Interviewer: What is the starting design, and what is it meant to bind?

Designer: It is a minibinder of 65 residues, and the target is a bacterial ABM domain-containing protein.

Target sequence: MIVVAGNIFIPAEKRAACLEATATLQQATRDKEPGCLAYVFGADPCRDDVIAVYELWETPPDLAAHFLHPNYTNMRAKLGEMGITGADVKKYRVDAVAPVYNSDQIATVDF

Starting binder: SLDWSKVFKTEEERRLIREILSRQAAELGMTAEELVAAYRALAGPDVSDEELLQFFRRRLEAALQ

The two are predicted to dock like this:
């Protein structure tokens, strides 16, 4: 299981158009790509020049398939066209997953 | 290469996964062998042959739905 998460930077006046222009590609990634468990590029409510990125992929080969998929190529191209200025997006190898709330509805940090 | 018979037990299954990979490879402008090599390279050195074969099995199963 791999998490892909971070930030994409864009001039504040271009962000809304960028998110609108990529919405169909984001939906297609979710709908068509096996092993895509989450895929969202959305507006950071506290930083108007930031697009927050969250992706979840079931296995490393699933993410590898995404990097070979037209949705990925077209998404990169569209983000560049819409005027992104940089990115700080990382991948995280997951060794454990647990709910934030336990069976008693208490938030814990244990797994 | 991969020992496809470990996961694809029938000739029909082997034929179907070959067709799926050939179609995807053609869309990307490469051979099926190049596509399999690309999957391995992108997935990284810690992914075993069995894990990669199970991934291709899931691709076949998804295509049959």

Every structure and outcome here is predicted, and none comes from a binding experiment.

Interviewer: How does the binder sit?

Designer: Its second and third helices cover a largely helical patch of the target. On the second helix, A38, Y39 and L42 gather around target L68, with Y39 also reaching A64 and A65, and L42 reaching A64 and F67. Binder A43, V47 and L52 surround target P61, and V47, in a loop, also meets P60. On the third helix, F55 rests on target P61, D62 and A65, while R58 hydrogen-bonds to target T59 and forms a salt bridge with D62.

Interviewer: The first round changes A to V at position 38. Is the predicted binding tighter or looser?

Designer: Neither; it is about the same. Valine leans on target L68 as alanine does, while binder L42 loses touch with target F67. The extra bulk reaches nothing new, and the starting design remains the running best.

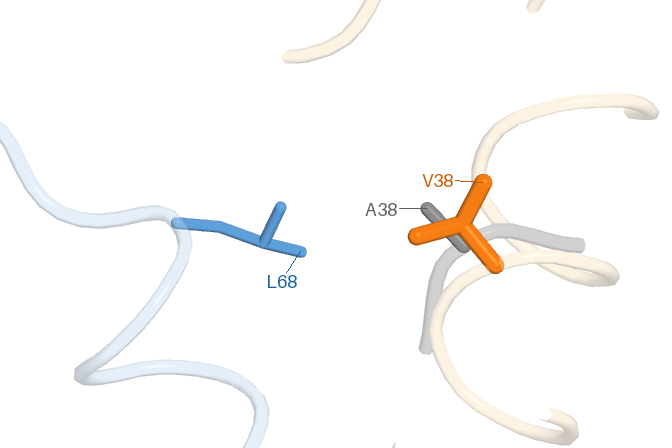
A to V at position 38 beside target L68, with the old side chain gray, the new one orange and target residues blue. Here and below, any dashes link polar atoms that lie close in one sampled model; the description keeps to bonds found in a majority of the models.

Interviewer: Would R to E at position 58 be expected to outcompete the running best?

Designer: No, it would plausibly lose. Arginine engages target T59 and D62, whereas the glutamate variant has no reliable placement. The likely cause is repulsion, since a negative charge now faces the target's acidic D62 and E58.

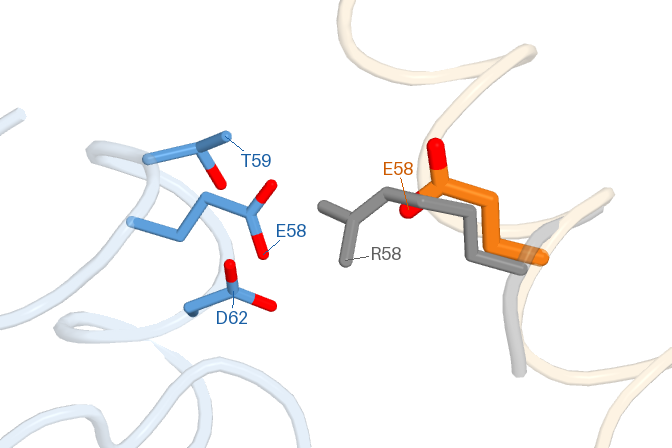
R to E at binder position 58, with target E58, T59 and D62.

Interviewer: Take L to M at position 28, Y to F at 39 and F to L at 55. Does that outperform the running best in the prediction?

Designer: No, it underperforms, and its position on the target becomes uncertain. Binder L28 only grazes target L68, but Y39 and F55 are central, flanking target A65. Losing the hydroxyl of one or the ring of the other could matter, though the replacements cannot be judged separately.

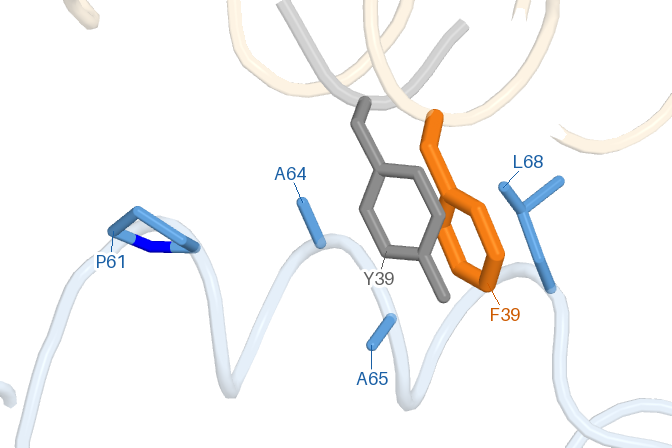
Y to F at position 39, with target P61, A64, A65 and L68.

Interviewer: With A to V at position 38 and R to K at 58, is the modelled grip tighter or looser?

Designer: About equal, so neither is kept. Valine again meets target L68. Lysine gives up the hydrogen bond to target T59, but rests against P34 and pairs with both E58 and D62. Binder A43 gains target P60 while L42 loses F67, and the exchanges seem to balance.

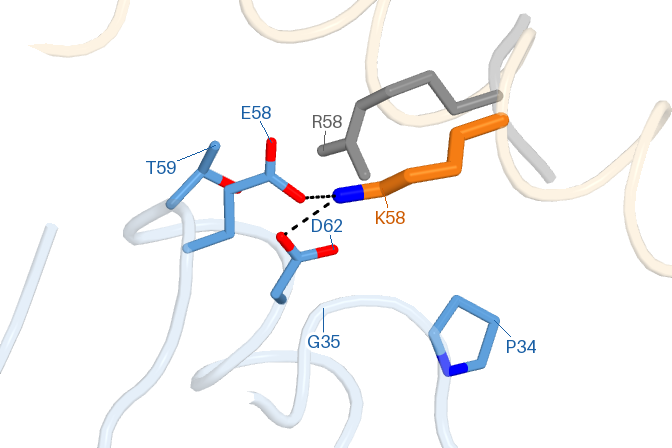
R to K at binder position 58, with target P34, G35, E58, T59 and D62.

Interviewer: Would Y to L at position 39 with R to W at 58 win a predicted contest with the running best?

Designer: It would probably lose, and no dependable binding arrangement emerges. Leucine removes the ring spanning target A64, A65 and L68, and tryptophan cannot make the salt bridge to D62. Either loss could be responsible.

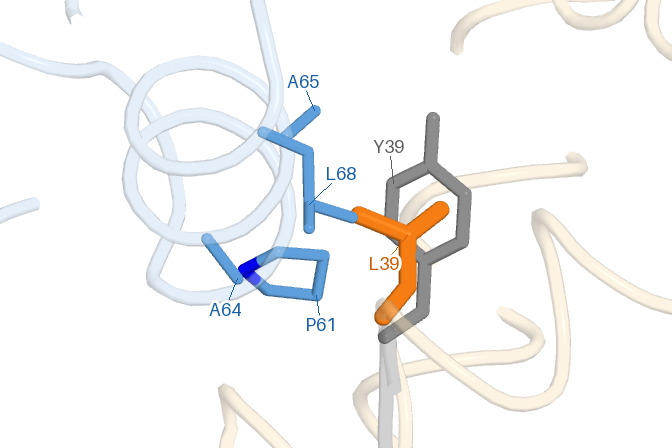
Y to L at position 39, with target P61, A64, A65 and L68.

Interviewer: Is it fair to expect L to I at position 35 with A to K at 38 to outperform the running best?

Designer: No, they are predicted to be on par. Position 35 loses its faint touch on target L68, lysine at 38 still lies against that leucine, and binder A43 picks up target P60. Position 38 seems tolerant, perhaps because lysine's carbon chain can pack while its charge stays in water.

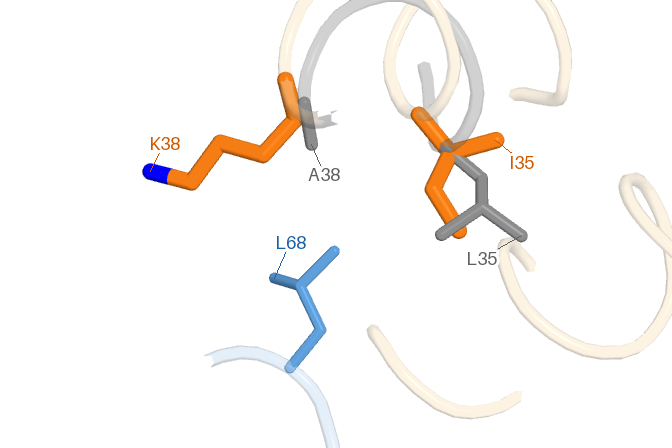
A to K at position 38 and L to I at 35, near target L68.

Interviewer: What about F to K at position 55 with R to L at 59: tighter or looser in the model?

Designer: Looser, with no settled placement. Binder R59 merely brushes target P34 and A65, whereas F55 covers P61, D62 and A65. I suspect the cost lies in putting a charge on that largely nonpolar surface, but this pair cannot establish it.

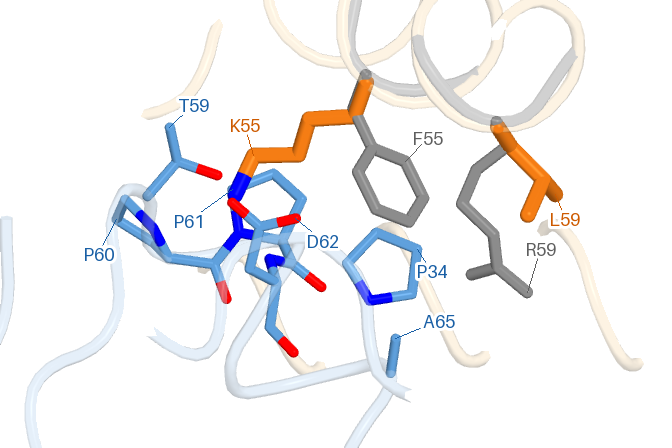
F to K at position 55 and R to L at 59, laid onto the earlier design's pose, with target P34, P61, D62 and A65.

Interviewer: Would A to M at position 43 with V to I at 47 be expected to beat the running best?

Designer: No, it would likely lose. Both original binder residues fit against target P61, with V47 also on P60, and the variant cannot be placed with confidence. Both replacements add bulk, so crowding against these rigid prolines is a reasonable guess.

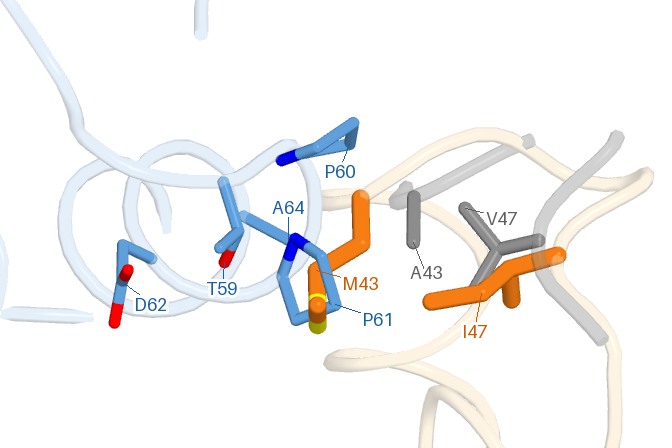
A to M at position 43 and V to I at 47, laid onto the earlier design's pose, around target P60 and P61.

Interviewer: Does R to K at position 58, on its own, outperform the running best in predicted binding?

Designer: No, it is on par and is not kept. Lysine trades arginine's links to target T59 and D62 for a salt bridge with target E58. Set beside the glutamate result, this suggests that positive charge matters more than the exact partner.

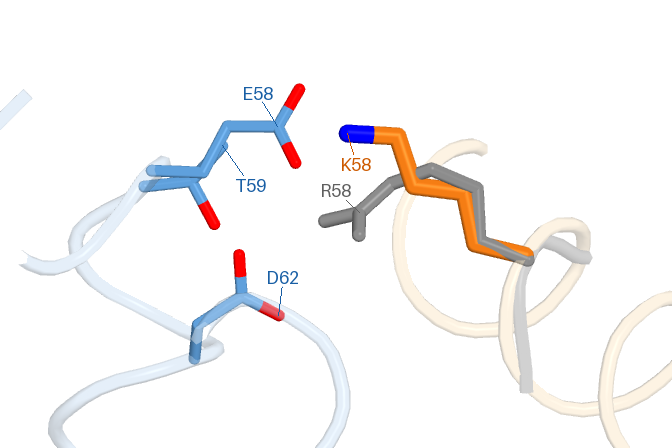
R to K at binder position 58, with target E58, T59 and D62.

Interviewer: With V to L at position 47 and F to Q at 55, is binding predicted to tighten or loosen?

Designer: It loosens, and the docking becomes uncertain. Both binder positions originally touch target P61. Leucine may crowd the proline, or polar glutamine may cover it poorly; the two effects are confounded.

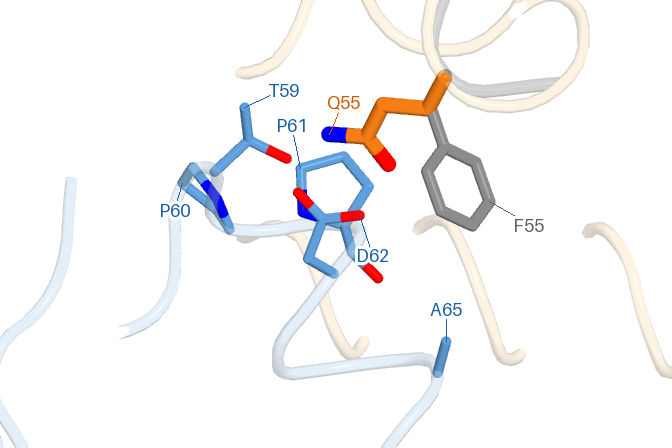
F to Q at position 55, laid onto the earlier design's pose, with target P61, D62 and A65.

Interviewer: Would A to S at position 43 with R to K at 58 outcompete the running best in the model?

Designer: Yes, plausibly, and this pair becomes the running best. Serine touches target P60 as well as P61, and lysine meets target P34 and bridges to E58 and D62. Binder A38 slips off target L68, and L42 off F67. Since lysine alone is neutral, serine appears to make the difference, at least alongside it. The contacts leave the reason unclear, as alanine also reaches P60 in earlier rounds without benefit.

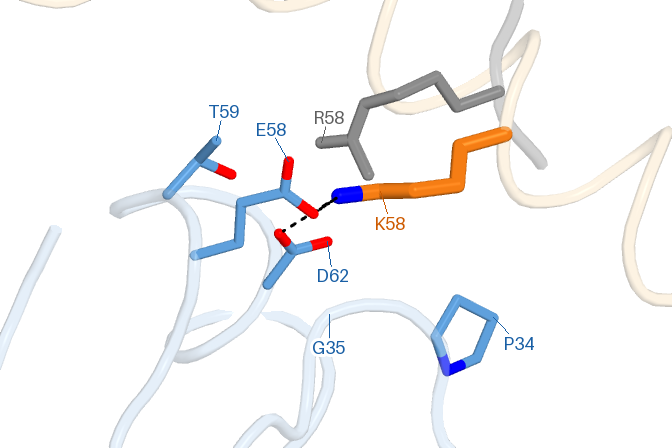
R to K at binder position 58, with target P34, G35, E58, T59 and D62.

Interviewer: Is Y to W at position 39 with L to K at 42 predicted to outperform that design?

Designer: No, it underperforms by a wide margin, with no trustworthy placement. Binder Y39 and L42 share the nonpolar surface of target A64 and L68. A larger ring may not fit there, and lysine may bury a charge; either could be to blame.

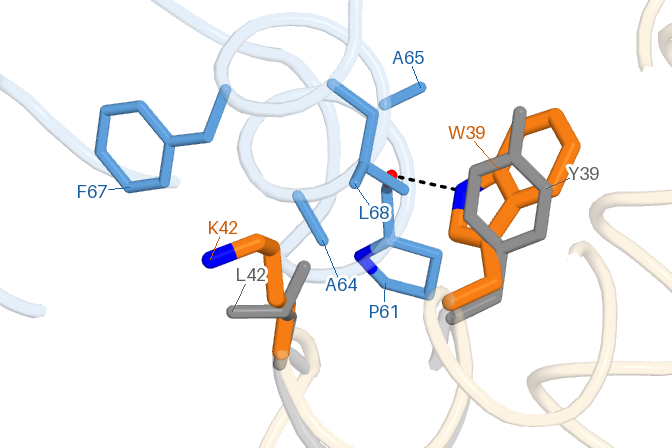
Y to W at position 39 and L to K at 42, with target A64, A65, F67 and L68.

Interviewer: Consider L to H at position 28, A to L at 38 and S to R at 43. Tighter or looser, as predicted?

Designer: Much looser, and the binder finds no definite seat. Its L28 and A38 only skim target L68, while S43 sits directly on P60 and P61. Position 38 has accepted larger residues before, so arginine crowding the prolines is my suspect, though it is not isolated.

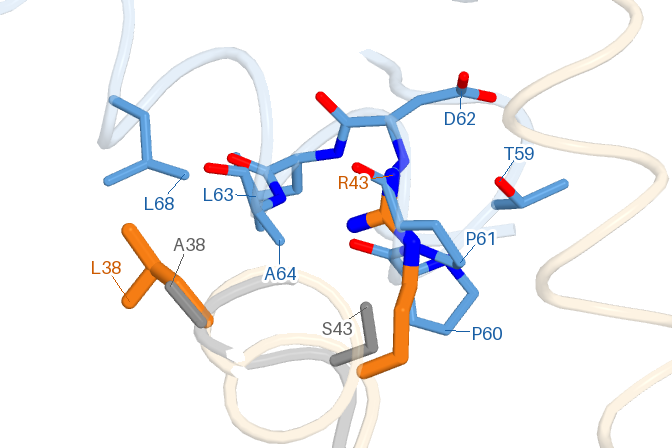
S to R at position 43 and A to L at 38, laid onto the earlier design's pose, with target P60, P61 and L68.

Interviewer: Would F to M at position 55 be expected to outcompete the running best?

Designer: Yes, by a large margin, and it is carried forward. Phenylalanine touches target P61, D62 and A65, while methionine keeps just P61, and binder S43 and V47 let go of target P60. Those contacts do not explain the gain. Perhaps a flexible, unbranched, nonpolar chain settles against the proline more comfortably than a ring does.

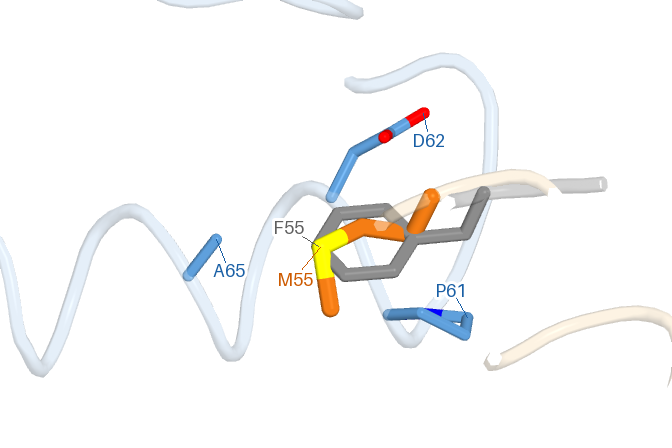
F to M at position 55, with target P61, D62 and A65.

Interviewer: Do the predictions put S to Y at position 43 with E to I at 51 ahead of the running best?

Designer: No, far behind, with no convincing arrangement on the target. Binder S43 rests on target P61, which E51 hardly reaches. As with methionine and arginine, a large residue at 43 accompanies a predicted loss. That suggests a tight space, although each comes with other replacements.

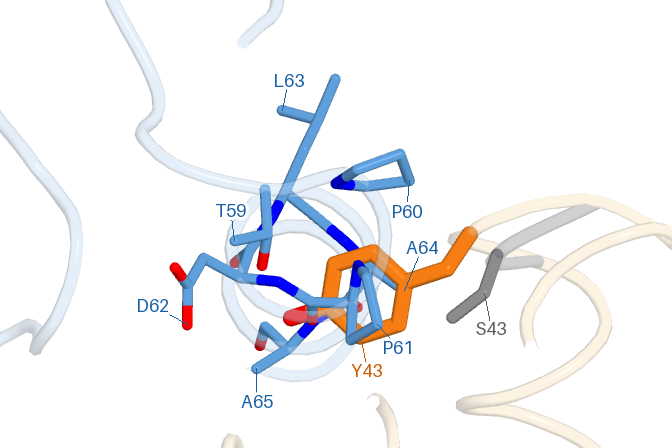
S to Y at position 43, laid onto the earlier design's pose, with target P60, P61 and A64.

Interviewer: With M to K at position 30, Y to H at 39 and R to Q at 59, is modelled binding tighter or looser?

Designer: Tighter, and all three are kept. Histidine holds target A65 and L68 but releases A64, and binder A38 returns to L68. Position 30 has no lasting target contact before or after, and Q59 lightly touches target A65 as well as P34. A compact polar ring may suit position 39, but no single replacement can take the credit.

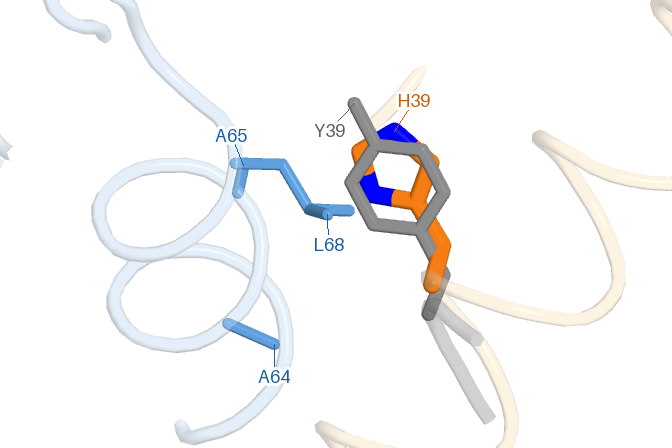
Y to H at position 39, with target A64, A65 and L68.

Interviewer: Which design comes out best overall?

Designer: That one, carrying K30, H39, S43, M55, K58 and Q59. It is predicted to bind far better than the start, with a confidently modelled interface in which M55 touches target D62 and A65 as well as P61.

Final binder: SLDWSKVFKTEEERRLIREILSRQAAELGKTAEELVAAHRALSGPDVSDEELLQMFRKQLEAALQ

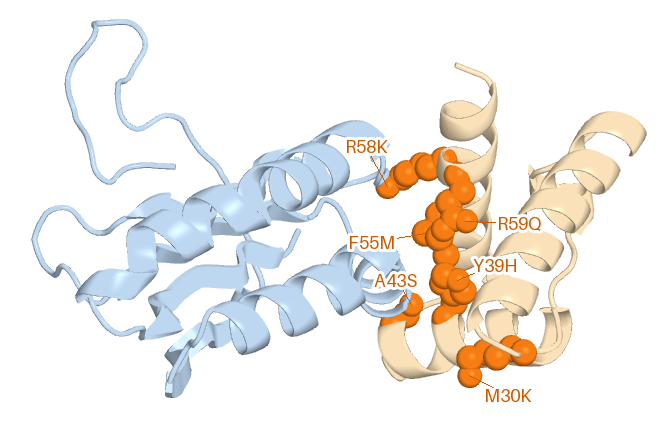
The whole final complex, with the target pale blue, the binder pale orange and side chains that differ from the start as orange spheres.

Interviewer: What does this target want from a binder?

Designer: The predictions favor close packing around target P61 and L68, with a positive charge beside target E58 and D62. At P61, they favor methionine at binder position 55, the clearest single gain, with a small residue such as serine at 43 and valine at 47. Around target A64, A65 and L68, they favor histidine or tyrosine at binder 39 and leucine at 42, supported by L28 and a fairly tolerant position 38. Binder 58 suits lysine or arginine.

They argue most directly against a negative charge at binder 58. On evidence from combined replacements only, they also disfavor bulk at 43 and 47, leucine, lysine or glutamine at 55, lysine at 42, tryptophan at 58, and phenylalanine, leucine or tryptophan at 39.